The target was a bacterial Ada DNA repair metal-binding domain-containing protein.

Target sequence: MPIRHIAYEDAEIRSKIRTAEICFAGNRKLKIYGKLSCRSGKRMLRQNRVFFASEKQALLCEYRPCGHCMRAEFVKWKNTEIQQM

Starting nanobody (both chains numbered sequentially): QVQLVESGGGLVQPGGSLRLSCAASGFTFEDYKMNWYRQVPGQGLEWVTSIGLAGTLKYADSVKGRFTVSRDNPKSTVSLQMNSLKPEDTGVYYCMALSHIGGPTTHWGQGTQVTVSS

Here is the predicted structure of the unmutated complex.
Amino acid sequence: MPIRHIAYEDAEIRSKIRTAEICFAGNRKLKIYGKLSCRSGKRMLRQNRVFFASEKQALLCEYRPCGHCMRAEFVKWKNTEIQQM
Amino acid sequence: QVQLVESGGGLVQPGGSLRLSCAASGFTFEDYKMNWYRQVPGQGLEWVTSIGLAGTLKYADSVKGRFTVSRDNPKSTVSLQMNSLKPEDTGVYYCMALSHIGGPTTHWGQGTQVTVSS
Repeated sequence: MPIRHIAYEDAEIRSKIRTAEICFAGNRKLKIYGKLSCRSGKRMLRQNRVFFASEKQALLCEYRPCGHCMRAEFVKWKNTEIQQM
Repeated sequence: QVQLVESGGGLVQPGGSLRLSCAASGFTFEDYKMNWYRQVPGQGLEWVTSIGLAGTLKYADSVKGRFTVSRDNPKSTVSLQMNSLKPEDTGVYYCMALSHIGGPTTHWGQGTQVTVSS
């Protein structure tokens, strides 16, 4: 299960990042995931922020890659998610 | 060898019901979003419904309230219950598996015919 930011102290989150227990962040409302360094991701509300150990975990939770910090992955995702309107 | 096999199509009168099934093999079924598409005579390929890896359900407006998609991961099957069928639902129904894990991958079945006619 993804880690919710609001469930942990910032020091705990920093420790999990340091030990590679967390490698990606996501917005639970928009269902978008991205790199921890993403500037757009740093603007999201804490209540919406979740963390993932891997890209696979994020994809299994039905999150899509961020169109800013993961543009190549987003383009591939968009091109294969055709016509589901 | 990857395989998707649809079954359950047939001839039915308007207002009737059919249940389609799609049996999958040769890939890790639970890593795939499962989809139903249809080829309606005189029209292009039309998306019908999807069921996601986490169970998220989506339906085309034309089938909402009449069709129900489900999946059984242990049995590697996806099913489509079609109720209140209309002549415009006539077409070839395809099962399609999609995964983005490790890069985008799609697999298509060969289709099953659904005919709704008096």

Every structure and outcome here is a computed prediction, with no measured affinity behind it.

The binder bearing S50T and H100I was predicted to underperform the starting design. In CDR2, S50 had hydrogen-bonded to the target's Q84, while H100 in CDR3 had rested against target W77, T80 and E81 and hydrogen-bonded to W77 and E81. The mutant could not be placed reliably. Isoleucine lacks histidine's flat ring and polar atoms, though either mutation could have been responsible.

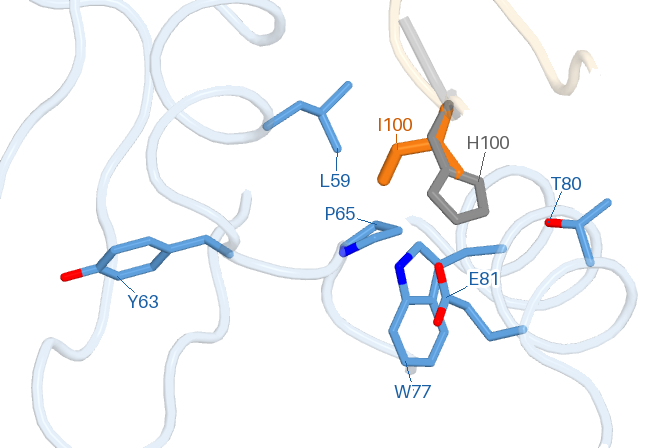
H100I, overlaid on the earlier pose, near target W77, T80 and E81, with the old side chain gray, the new one orange and the target blue. These views use one predicted model apiece and draw its polar contacts as dashes; the description keeps to bonds found in a majority of the models.

Next came D31T with L98R, and predicted binding declined. The binder's D31, in CDR1, had only grazed target K56 and L60, and its L98, in CDR3, had packed against T80. No dependable pose emerged. A long, charged arginine may have been a poor substitute for that nonpolar contact.

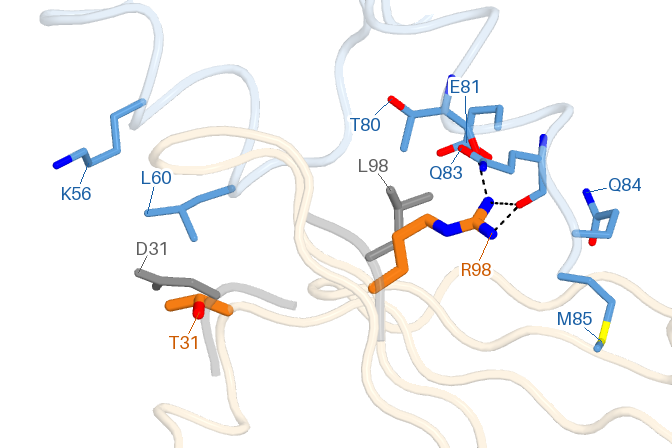
L98R and D31T, with target K56, L60, T80 and E81.

H100R on its own seemed to hurt binding in the model. The histidine's contacts with target W77, T80 and E81 gave way to an uncertain pose. Arginine could in principle have paired with E81, so positive charge was apparently no replacement for a ring at this site.

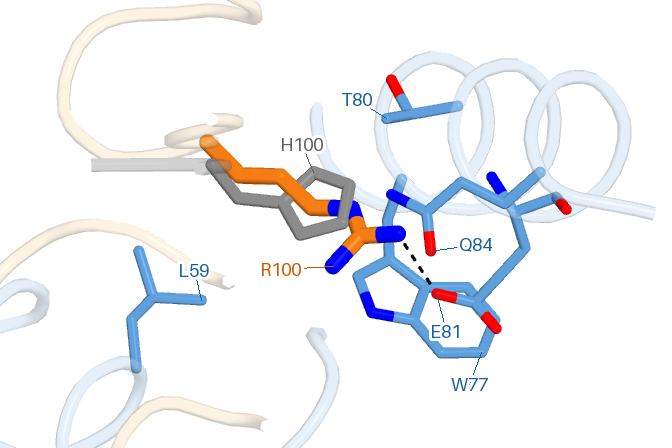
H100R beside target W77, T80 and E81.

L53P was predicted to enhance affinity greatly. This CDR2 leucine had packed on target L60, and proline kept that contact while also reaching E62. The binder's D31 now settled against L60, and its A54 against C61. Proline restricts the backbone, so it may have held the loop in a shape that suited this patch. The mutant became the working design.

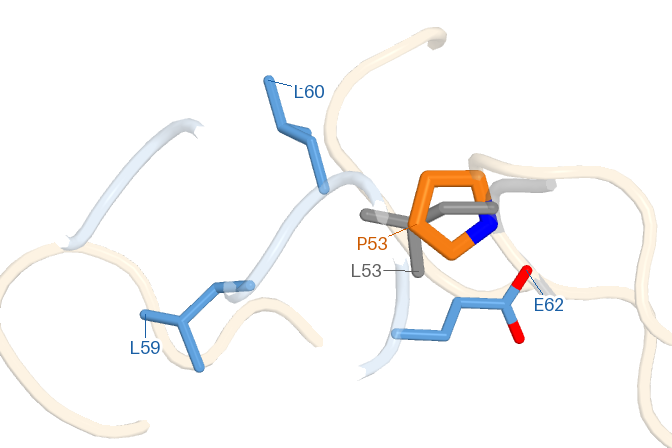
L53P beside target L59, L60 and E62.

The mutant carrying K33R and L98Y fell far short of the working design in the prediction. K33, in the binder's CDR1, had formed a salt bridge with target E81, and L98 had lain against T80. The model found no trustworthy arrangement. Although arginine preserved the charge, both replacements were bulkier, so crowding was a plausible cause.

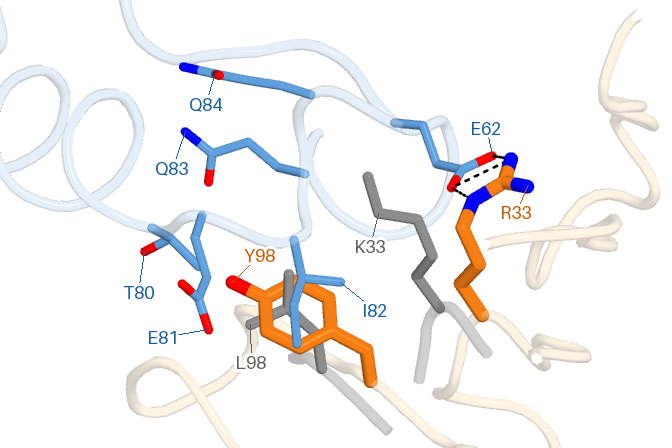
L98Y and K33R, with target T80, E81 and Q84.

With S50L and A54G, the computed outcome was a decline. The binder's S50 had no consistent contact in the working design, and leucine merely brushed target Q84. Glycine kept A54's backbone hydrogen bond to target E62 and added one to L60, but lost the packing on C61 and E62. Framework W47 gained contact with target M85. The lost methyl group, or a looser loop, may have outweighed those gains.

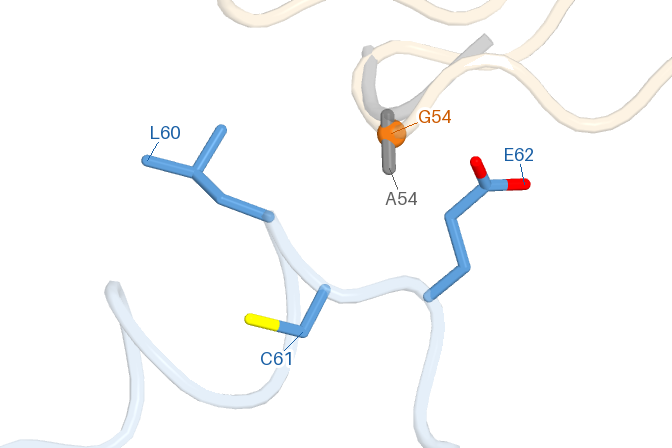
A54G beside target L60, C61 and E62.

Pairing S50L with G52D seemed to hurt modelled binding badly. The binder's G52 had been just within reach of target E62, and the mutant had no convincing pose. Aspartate would have put bulk and negative charge near that glutamate, a likely source of trouble, though S50L could have contributed.

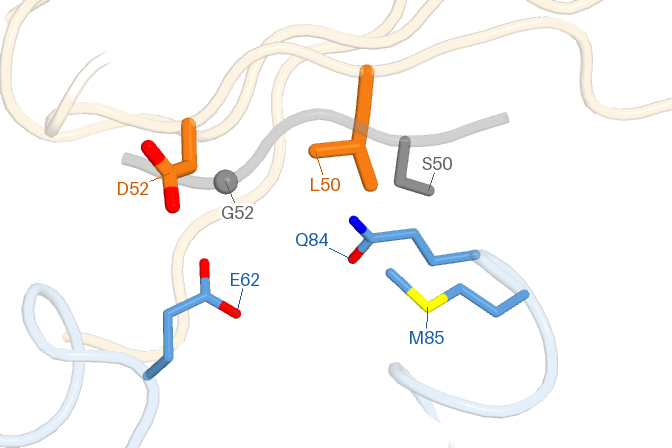
S50L and G52D, with target E62, Q84 and M85.

A54S with H100N was predicted to reduce affinity. Serine kept the backbone bond to target E62 and added a hydrogen bond to it, but no longer packed on C61. Asparagine still touched target L59 and bonded to T80, while giving up histidine's contacts with W77 and E81. The new polar contacts apparently did not repay what was lost.

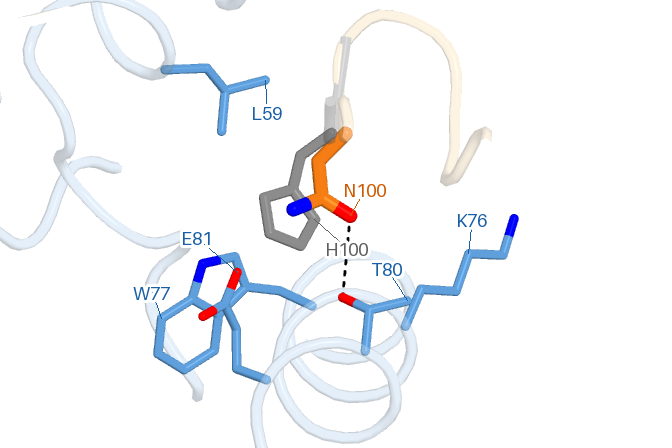
H100N among target L59, W77, T80 and E81.

The binder bearing D31Y and G55F outperformed the working design in the model. Where D31 had packed only on target L60, tyrosine lay against both K56 and L60 and hydrogen-bonded to K56. That chemistry made sense, since a ring can cover a lysine's hydrocarbon stem while a hydroxyl accepts a bond from its tip. F55, in CDR2, simply kept glycine's backbone bond to target E62. The contacts pointed toward Y31, but the mutations were not tested separately, and both were carried forward.

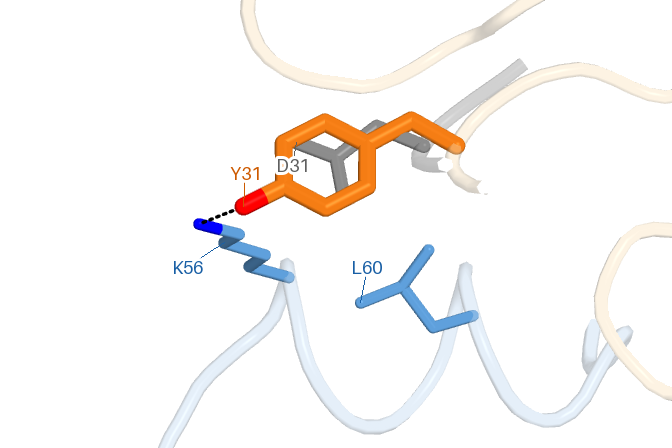
D31Y beside target K56 and L60.

L98G and I101L were then introduced together, and predicted binding dropped sharply. These CDR3 residues had supplied nonpolar packing, L98 on target T80 and I101 on K56, L59 and L60. The mutant's position on the target was left uncertain. Glycine removed a side chain and leucine shifted a branch point, and either could have spoiled the fit.

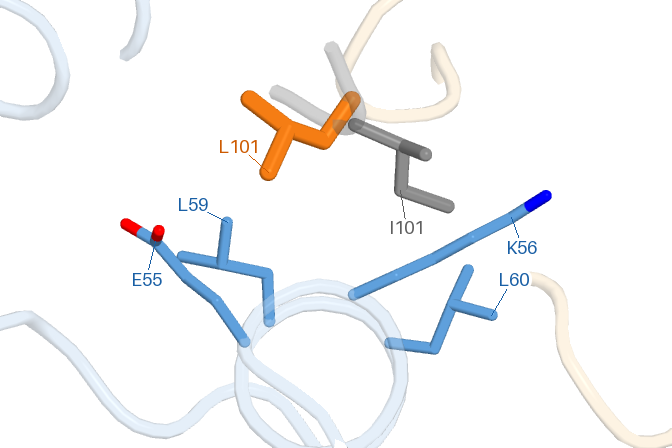
I101L near target K56, L59 and L60.

H100Y with P104V seemed to help binding, as modelled. Tyrosine kept histidine's packing on target L59, W77, T80 and E81 and the hydrogen bond to E81, though not the one to W77. In CDR3, P104 had packed on T80, whereas valine only skimmed K76 and T80. The visible gain lay elsewhere, as the binder's N35, Y37 and S50 picked up hydrogen bonds to target Q84. The larger ring or the freer loop may have adjusted how the binder sat. Both mutations joined the working design.

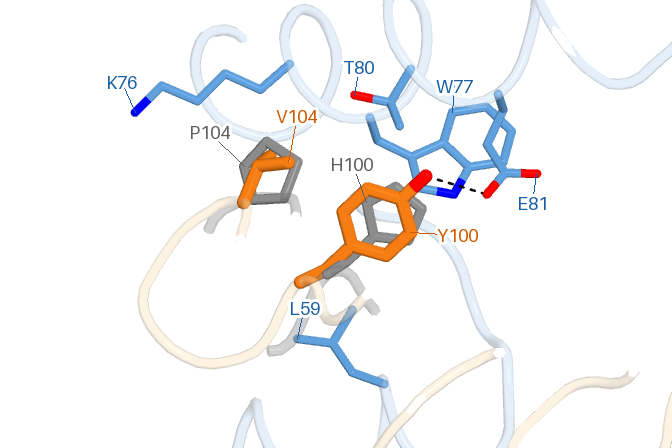
H100Y and P104V, with target L59, K76, W77, T80 and E81.

Y31R with L98Y was predicted to weaken affinity greatly. Arginine still packed on target L60, but replaced tyrosine's bond to K56 with a positive charge close to that lysine. Y98 bonded to target T80 and packed on T80 and Q84. Meanwhile the binder's Y37 and S50 lost their bonds to Q84, and its Y100 traded the bond to E81 for contacts with K76 and the E73 backbone. Charge repulsion and extra bulk may both have disturbed the interface.

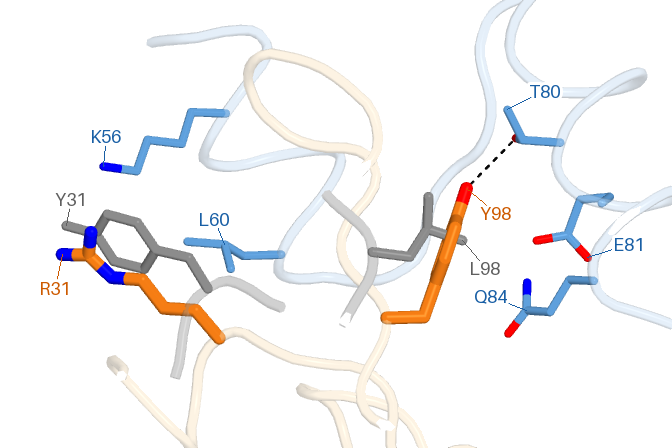
Y31R and L98Y, with target K56, L60, T80 and Q84.

The mutant bearing Y31L and Y100H underperformed the working design in the prediction. Leucine preserved the packing on target K56 and L60 but could not hydrogen-bond to K56. Histidine kept the bond to target E81 and lost contact with T80, which the binder's V104 picked up. The binder's Y37 and S50 again let go of Q84. Packing alone seemed insufficient to replace the two tyrosines.

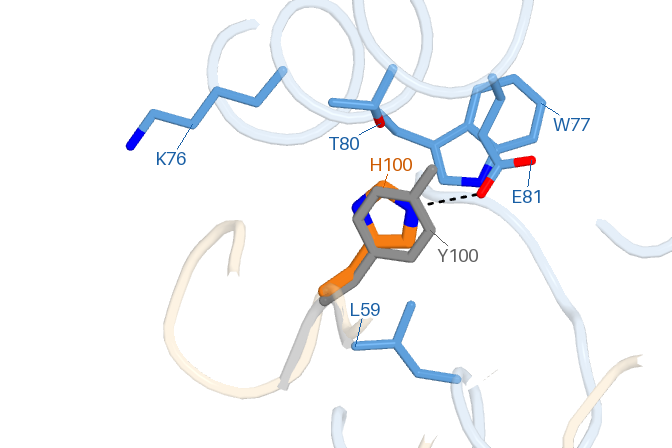
Y100H among target L59, W77, T80 and E81.

Two charge reversals, K33E and K58D, brought a steep decline in predicted binding. The binder's K33 had paired with target E81 and bonded to Q84, while its K58, in CDR2, had only lightly touched E81. The mutant adopted a different pose, with E33 bridging to target K78 and D58 to R71. Acids probably disfavored the original site near E81, and the new salt bridges did not compensate.

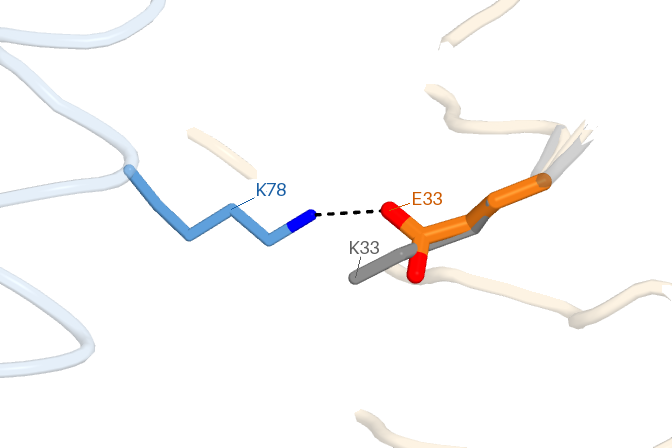
K33E and target K78, with the old binder overlaid on the new pose.

T56S seemed not to matter for modelled binding. Like threonine, serine at this CDR2 position hydrogen-bonded to target E62 through both backbone and side chain, suggesting that the methyl group was dispensable. The binder's K58 gained a bond to the target's Q84 backbone without clear benefit. The working design kept T56.

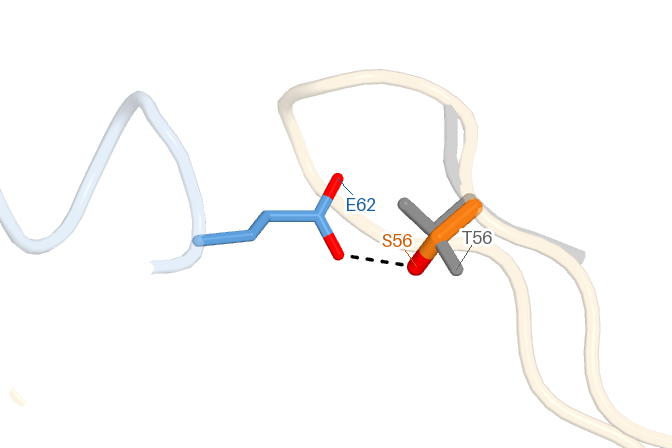
T56S beside target E62.

Reverting two positions with F55G and Y100H was predicted to reduce affinity. Glycine kept the backbone bond to target E62, histidine retained tyrosine's contacts with L59, W77, T80 and E81, and the binder's V104 gained packing on T80. The contacts did not explain the decline, and neither mutation could be singled out.

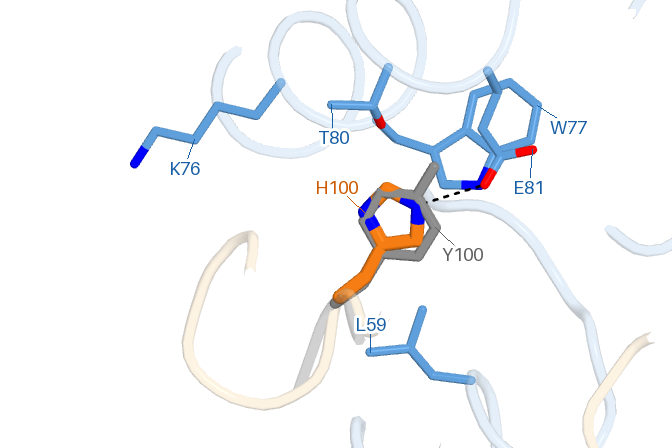
Y100H with target L59, K76, W77, T80 and E81.

The best design overall carried D31Y, L53P, G55F, H100Y and P104V. It had a confidently modelled interface and was predicted to bind far better than the starting nanobody.

Final sequence: QVQLVESGGGLVQPGGSLRLSCAASGFTFEYYKMNWYRQVPGQGLEWVTSIGPAFTLKYADSVKGRFTVSRDNPKSTVSLQMNSLKPEDTGVYYCMALSYIGGVTTHWGQGTQVTVSS

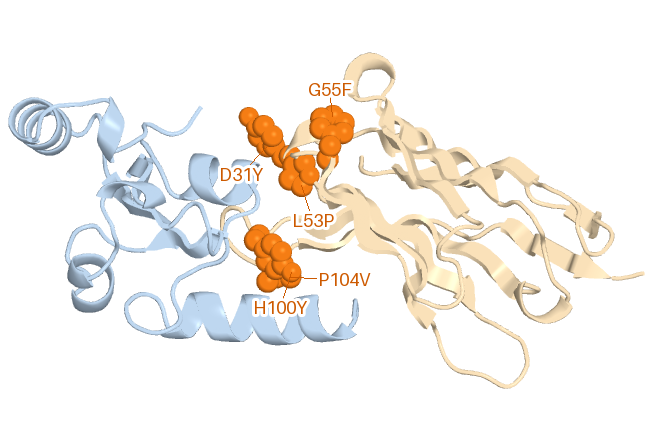
The final complex, with the target pale blue, the binder pale orange and the mutated side chains as orange spheres.

Against the target's K56, L59 and L60, the predictions favored tyrosine at binder position 31, offering both packing and a hydrogen bond, alongside the nonpolar I101. Around target L60, C61 and E62, they favored proline at 53, the only gain traced to a single mutation, followed by alanine at 54. The backbone of binder residues 54 to 56 bonded to E62, with either threonine or serine supplying a hydroxyl at 56.

On the target's W77, T80 and E81, the preferred designs had an aromatic ring at binder position 100, ideally tyrosine, with leucine at 98 and lysine at 33 to pair with E81. Target Q84 was held by the binder's polar K33, N35, Y37 and S50, with W47 packing on Q84 and M85. F55 and V104 came with improvements, but their own contributions remained unclear.

The predictions argued against positive charge beside target K56, acids near E62 or E81, and non-aromatic residues at binder position 100. Mutants that replaced the binder's S50 or L98 also fared worse. Most of these warnings came from paired mutations, so they were less certain than the result for H100R alone.